Scientist: The target is a lysine methyltransferase: MPKSPTRAASADKPRAGRRTQVRRSGVHGRGVFALQDFAPGDLVIEYRGERISWAEAERRHEAKAGDPFHTFFFQTERGDVIDGGSHGNSARWINHSCEPNCEAQEDDDGRIFIVALTPIQAGQELFYDYALEIDERLTPALKRDYRCLCGAPSCRGTLLKTRRKRTPAKPGTSTARQAPRP

The starting minibinder has 93 residues: QYDFFKQFSPEAQEILRELLAEFIQEAKELAKTAKSPEEFIDLSEEAIGKMLDKVAEKASGYSPETIELMQDALEDYMMQAQDKLLAWVKANQ

Predicted structure:
Amino acid sequence: MPKSPTRAASADKPRAGRRTQVRRSGVHGRGVFALQDFAPGDLVIEYRGERISWAEAERRHEAKAGDPFHTFFFQTERGDVIDGGSHGNSARWINHSCEPNCEAQEDDDGRIFIVALTPIQAGQELFYDYALEIDERLTPALKRDYRCLCGAPSCRGTLLKTRRKRTPAKPGTSTARQAPRP
Amino acid sequence: QYDFFKQFSPEAQEILRELLAEFIQEAKELAKTAKSPEEFIDLSEEAIGKMLDKVAEKASGYSPETIELMQDALEDYMMQAQDKLLAWVKANQ
């Protein structure tokens, strides 16, 4: 008879590739939690889903009765949209923080990878900065509609991307300054 | 209505449906015996993790990427069931 108080089954075999788990968040609703340590630069998870056009994303958004705070759409730099609610994975549950421990990175093929920005320990919740873009100019009313409740000390109060970010020039703004590095 | 399962082979869909049914039965028992909403959450999240491990075991012939997608799909529906049962626990506590 196996010993009842031990977790022998869970300790017996390596887990097949699970590195995160969706659980109730301390911030909002559900969130994604690390099941292992990650170092800065480590790939955590790909943001997967059906690739659709912006027009199709608009149709699906309208069909869902317009809950803009719970969308699973990721707009790529290449101009298509990943619908994480269709053939997606747990990455769609990763919550926003204005002081994130992850960031989303797009590769040359338009794939979106969630990558650790800071050291992450097993058991910690994952966050990235959504920096949502909308067609309309940011107004006080729109900022209230997209209010951020992440609780970070430097929270900007909104999920929306701010106009004219304080960051330096974006990658690819000038090719004349490429560093000589092979 | 398990639309997330439709992306998988019929064999994989059967694995997912059986595990979801197993979870729902276990979660219903947990909801009836849990002493608090917090205890229900803890025990049901443990049960969710165990079911996700069973996906990896039963689907070991599939690629790691397919197993991960299967786990994500099953987790979504288990969480929906958990939410409904949690509401019931809170209403009956």
């Amino acid at each position: 008879m196996p010993k009842s108080p031990t977790r022998a089954a869970s300790a017996d075999k390596p887990r097949a590739g699970r590195r995160t788990q969706v659980r109730r968040s301390g911030v909002h609703g559900r969130g994604v939690f690390a099941l292992q340590d990650f170092a800065p630069g480590d790939l955590v998870i790909e943001y997967r889903g059906e690739r659709i056009s912006w027009a199709e994303a608009e149709r699906r958004h309208e069909a869902k009765a317009g809950d803009p705070f719970h969308t699973f759409f990721f707009q790529t730099e290449r101009g298509d949209v990943i619908d994480g609610g269709s053939h997606g994975n747990s990455a769609r549950w990763i919550n926003h923080s204005c002081e994130p421990n992850c960031e989303a990175q797009e590769d040359d093929d338009g794939r979106i990878f969630i990558v650790a920005l800071t050291p992450i320990q097993a058991g910690q919740e994952l966050f990235y900065d959504y920096a949502l873009e909308i067609d309309e100019r940011l107004t006080p009313a729109l900022k209230r509609d997209y209010r951020c409740l992440c609780g970070a000390p430097s929270c900007r109060g909104t999920l929306l991307k701010t106009r004219r970010k304080r960051t330096p020039a974006k990658p690819g703004t000038s090719t004349a300054r490429q560093a000589p590095r092979p | 209505q398990y639309d997330f399962f439709k992306q998988f082979s019929p064999e994989a869909q059967e694995i997912l449906r059986e595990l979801l049914a197993e979870f729902i039965q276990e979660a219903k028992e947990l909801a009836k015996t849990a002493k608090s909403p917090e205890e229900f959450i803890d025990l049901s999240e443990e049960a969710i993790g165990k079911m996700l491990d069973k996906v990896a075991e039963k689907a070991s012939g599939y690629s790691p990427e397919t197993i991960e997608l299967m786990q994500d799909a099953l987790e979504d529906y288990m969480m929906q069931a958990q939410d409904k049962l949690l509401a019931w626990v809170k209403a009956n506590q």

Where does it sit?

Colleague: Its second and third helices lie against an arginine-rich surface, including target R18 in a loop, V22, R24 and R30 in strands, and R92 and W93 in a helix. None of these binders has been made or tested; structures and binding effects alike are predictions.

Scientist: Binder E46, in helix 2, has no stable target contact. How does E46W change affinity?

Colleague: It probably leaves it unchanged. Tryptophan finds no lasting partner either.

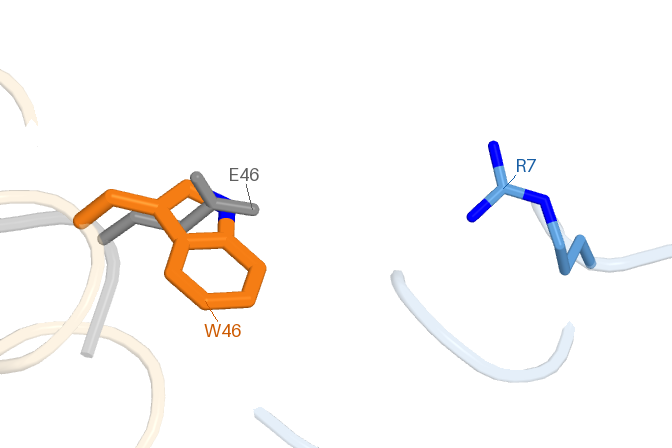
E46W near target R7, with the old side chain gray, the new one orange and target residues blue. Only one of the repeated predictions is pictured each time, with dashes for its possible hydrogen bonds; the text goes by what most predictions agree on, which may be fewer bonds.

Scientist: Binder M79, in helix 3, rests against target V22, R30 and W93, and its backbone hydrogen-bonds to R30. What happens with M79D?

Colleague: Predicted affinity falls, and no reliable pose emerges. A short, charged side chain probably suits this largely nonpolar patch poorly.

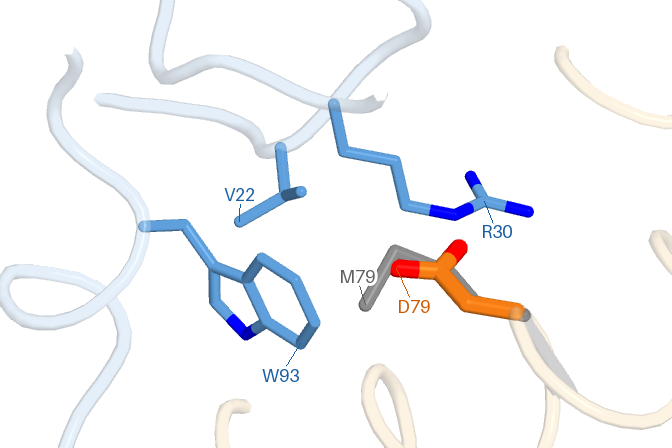
M79D laid onto the parent's pose, with target V22, R30 and W93.

Scientist: Binder loop residue Q7 grazes target H87. Would Q7M be a gain or a loss?

Colleague: Neither, by prediction. Methionine also only brushes that histidine.

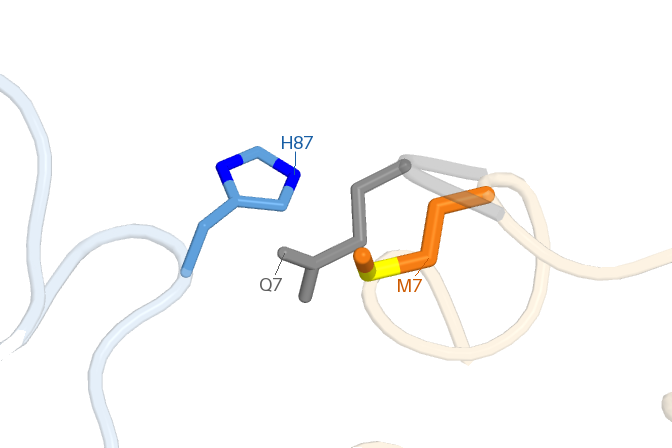
Q7M beside target H87.

Scientist: Binder I48, in helix 2, just reaches target Q21. How does I48M affect binding?

Colleague: Probably very little. The contact stays marginal.

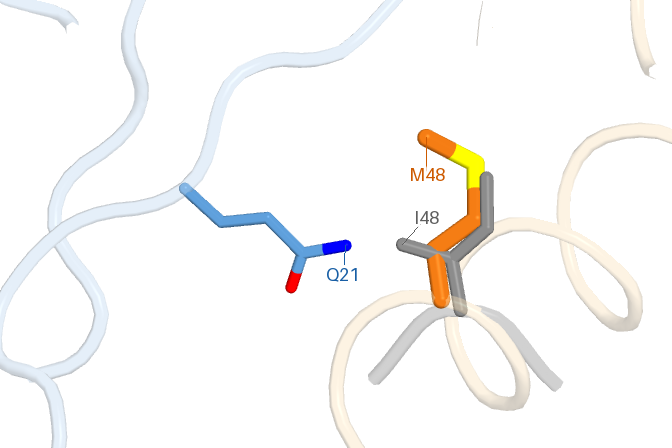
I48M beside target Q21.

Scientist: What happens when I48T is introduced there instead?

Colleague: Modelled affinity holds steady. Threonine also skims target Q21, suggesting this contact contributes little.

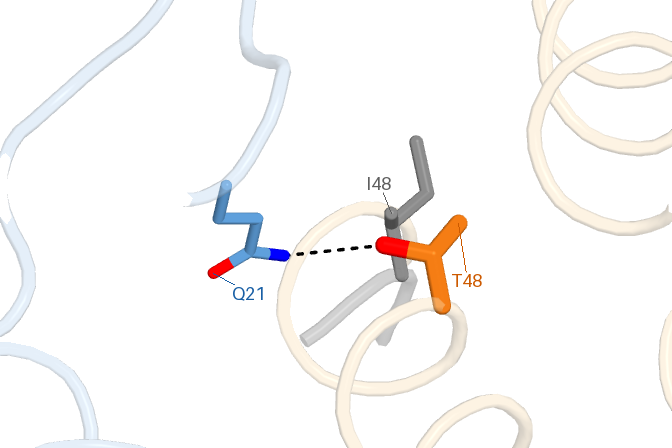
I48T beside target Q21.

Scientist: Back at the methionine against target V22, R30 and W93, would M79E be a gain or a loss?

Colleague: A predicted loss, without a dependable pose. Glutamate is closer to methionine in length than aspartate is, so lost nonpolar character is the likelier problem for both.

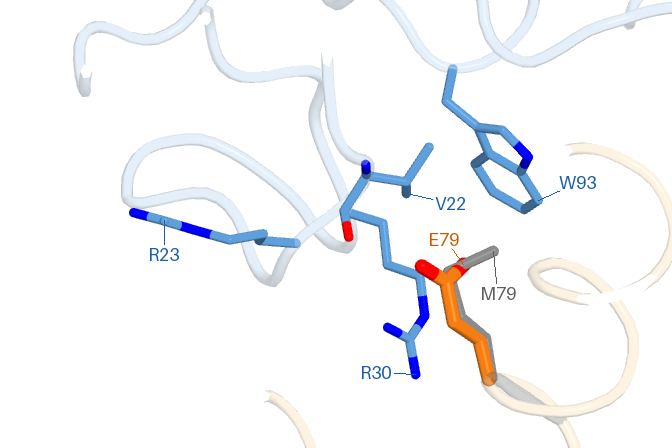
M79E laid onto the parent's pose, with target V22, R23, R30 and W93.

Scientist: Binder loop residue F4 lies against target G85 and S86. How does F4R change affinity?

Colleague: It probably raises it, and this variant becomes the parent sequence. The arginine sits near target R92, a like charge, so the contacts in this model don't explain the gain.

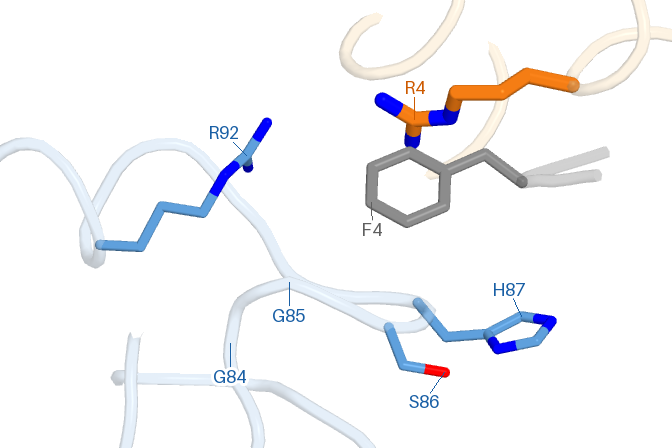
F4R with target G84, G85, S86, H87 and R92.

Scientist: In that parent, E68 on helix 3 forms a salt bridge with target R48. What happens with E68M?

Colleague: Predicted affinity falls sharply, and the binder's placement becomes uncertain. Methionine cannot keep the charge pair, which may help anchor the helix.

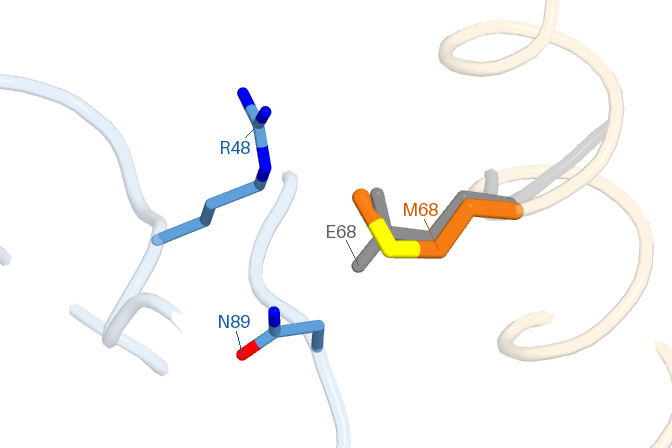
E68M laid onto the parent's pose, with target R48 and N89.

Scientist: Binder I41, in helix 2, leans on target R24. Is I41M a gain or a loss?

Colleague: A computed gain, so it joins F4R in the parent sequence. Methionine still meets target R24, perhaps fitting better through its flexibility. The contacts give no clear explanation: binder E75 loses its packing against target V22, and binder D83 its salt bridge to target R24.

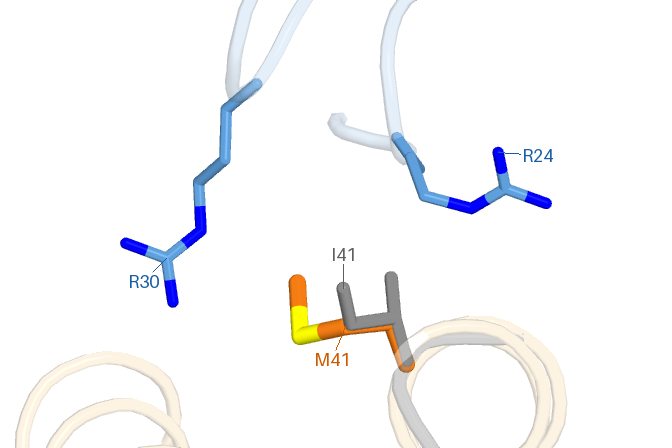
I41M with target R24 and R30, the old binder laid onto the new pose.

Scientist: Binder R4 now rests on target H87 and hydrogen-bonds to the backbone of target G88. How does R4L change affinity?

Colleague: It probably lowers it. Leucine makes no persistent contact, and its side chain cannot hydrogen-bond. Binder E75 regains contacts with target V22, apparently without compensating.

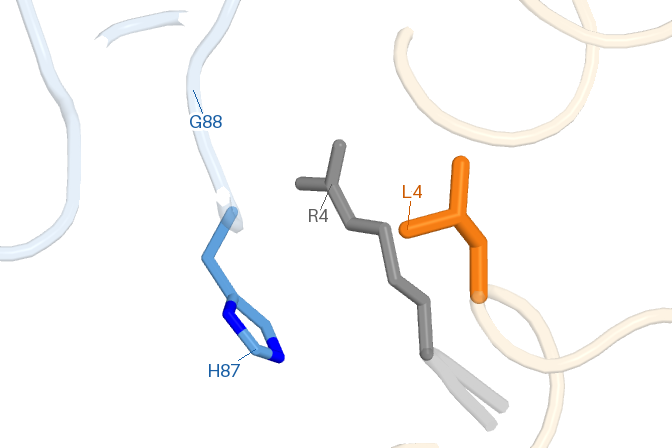
R4L with target H87 and G88.

Scientist: Binder E26, in helix 1, has no regular partner on the target. What happens with E26R?

Colleague: Expected affinity holds steady. Arginine has none either, so the charge reversal is probably too remote to matter.

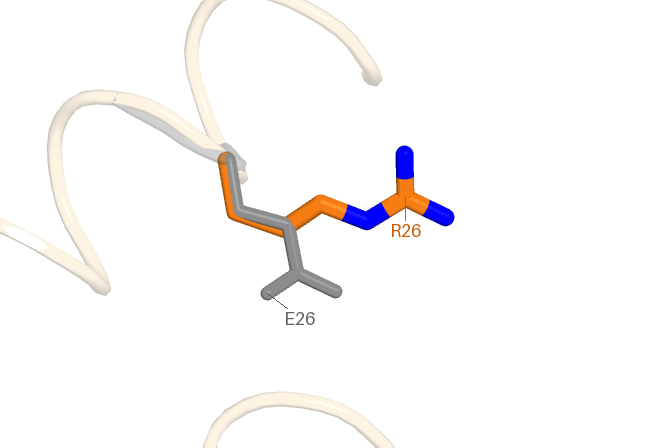
E26R, the old binder laid onto the new pose, with no target residue close enough to draw.

Scientist: Binder Q82, in helix 3, hydrogen-bonds to target R30. Would Q82F help or hurt?

Colleague: It is predicted to hurt. Phenylalanine lies against target R24 instead, and the pose shifts. Binder D72 and E75 gain polar contacts, but binder M79 loses its backbone bond to target R30 and its packing against target W93. The glutamine may hold this end of the helix in place.

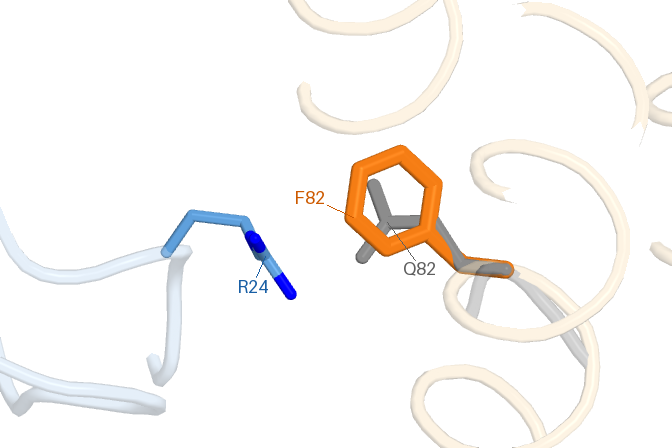
Q82F with target R24, the old binder laid onto the new pose.

Scientist: Binder E45, in helix 2, touches target R23 and hydrogen-bonds to the backbone of target R24, while its own backbone bonds to target Q21. How does E45K change affinity?

Colleague: It probably lowers it. Lysine keeps the contacts with target Q21 and R23 but loses the bond to R24, and repulsion from R23 may contribute. The binder shifts, gaining contacts with target H87 and N89, while binder R4 loses its hold and binder D76 its salt bridge to target R92.

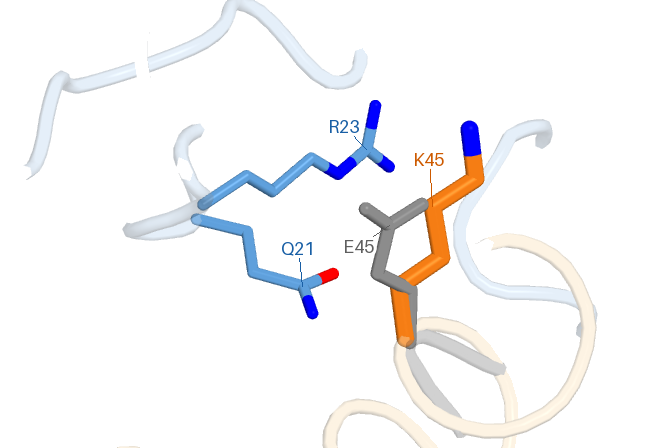
E45K with target Q21 and R23, the old binder laid onto the new pose.

Scientist: Binder M41 sits against target R24. What happens with M41D?

Colleague: Computed affinity falls. Yet aspartate keeps the packing and forms a salt bridge with that arginine, and binder E75 and D83 regain contacts. These changes don't explain the loss, though aspartate's low helix propensity might.

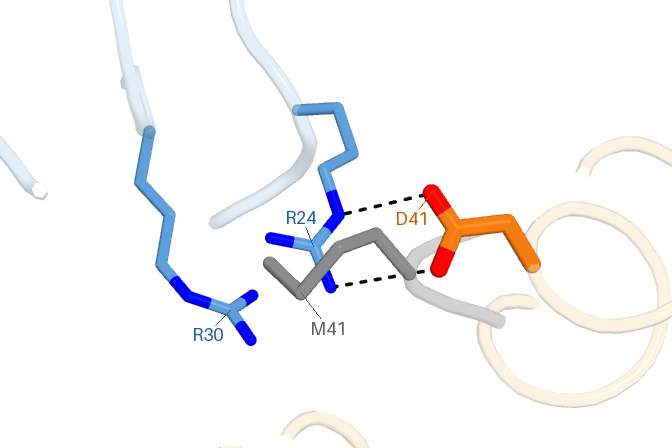
M41D with target R24 and R30.

Scientist: Would R4Y, replacing the arginine that meets target H87 and G88, be a gain or a loss?

Colleague: A predicted loss. Tyrosine touches target H87 and hydrogen-bonds to the backbones of both residues, so contacts alone don't account for arginine's advantage.

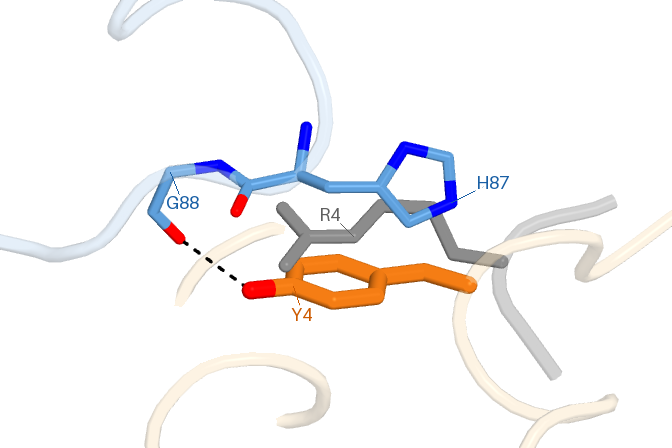
R4Y with target H87 and G88.

Scientist: How does E45Y, replacing the glutamate that meets target Q21, R23 and R24, change affinity?

Colleague: It probably raises it, and the replacement enters the parent sequence. Tyrosine lies across target V22, R23 and R24 and hydrogen-bonds to target R30. Its ring plausibly covers more of the strand while its hydroxyl offers a polar partner.

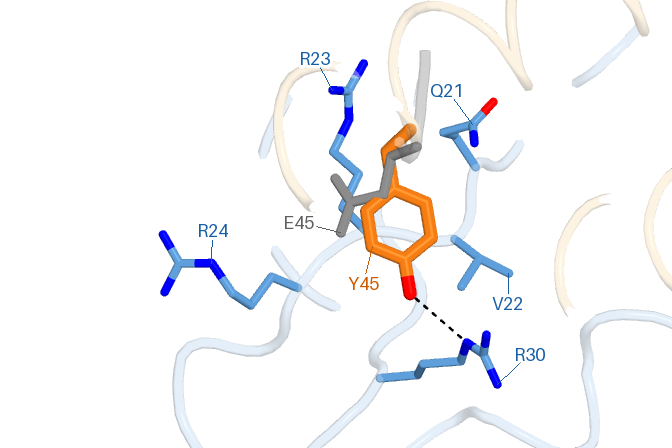
E45Y with target Q21, V22, R23, R24 and R30.

Scientist: Binder E75, in helix 3, now only brushes target V22 and S90. What happens with E75H?

Colleague: Predicted affinity holds steady, so the parent sequence stays. Histidine presses against target V22 and hydrogen-bonds to target S90, but binder M79 loses touch with that valine, possibly an even trade.

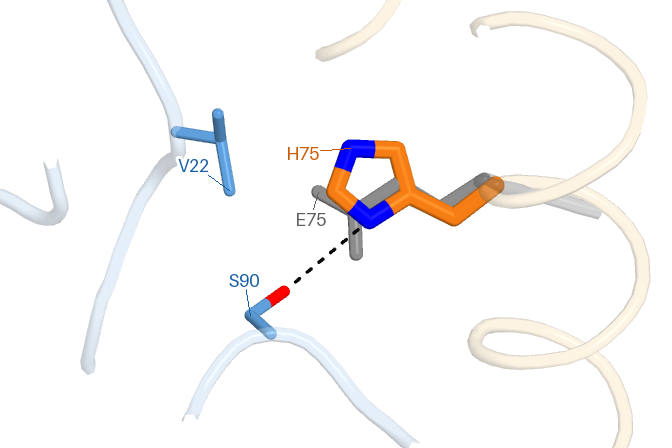
E75H with target V22 and S90.

Scientist: Which variant ranks highest overall?

Colleague: The one carrying F4R, I41M and E45Y, predicted to bind far better than the start, with a confidently modelled interface: QYDRFKQFSPEAQEILRELLAEFIQEAKELAKTAKSPEEFMDLSYEAIGKMLDKVAEKASGYSPETIELMQDALEDYMMQAQDKLLAWVKANQ

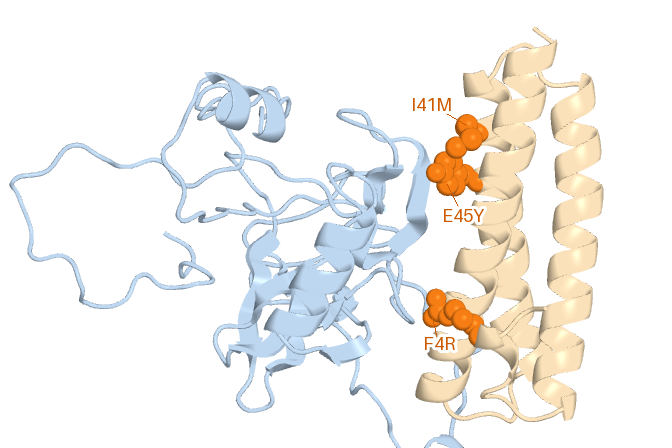
The whole final complex, with the target pale blue, the binder pale orange and side chains that differ from the start as orange spheres.

Scientist: What does this target want from a binder?

Colleague: The predictions favor uncharged packing surrounded by polar partners for the target's arginines. At the center, they favor binder M79 against target V22, R30 and W93, binder Y45 along the strand, and binder Q82 hydrogen-bonding to target R30. Arginine ranks best of the residues tried at binder position 4, and methionine at 41, although M41 is not among the final model's steady contacts.

Around these, binder D42, D53, D76 and D83 pair with target R24, R18, R92 and R30, respectively, though no variant tests them. Binder E68 is worth keeping even though its salt bridge does not appear in the final model. Binder positions 7, 26, 46, 48 and 75 tolerate the replacements tried.

The predictions disfavor acids at binder position 79, lysine at 45, phenylalanine at 82 and especially methionine at 68. They also disfavor aspartate at 41, so even on this arginine-rich surface, an added salt bridge need not improve predicted binding.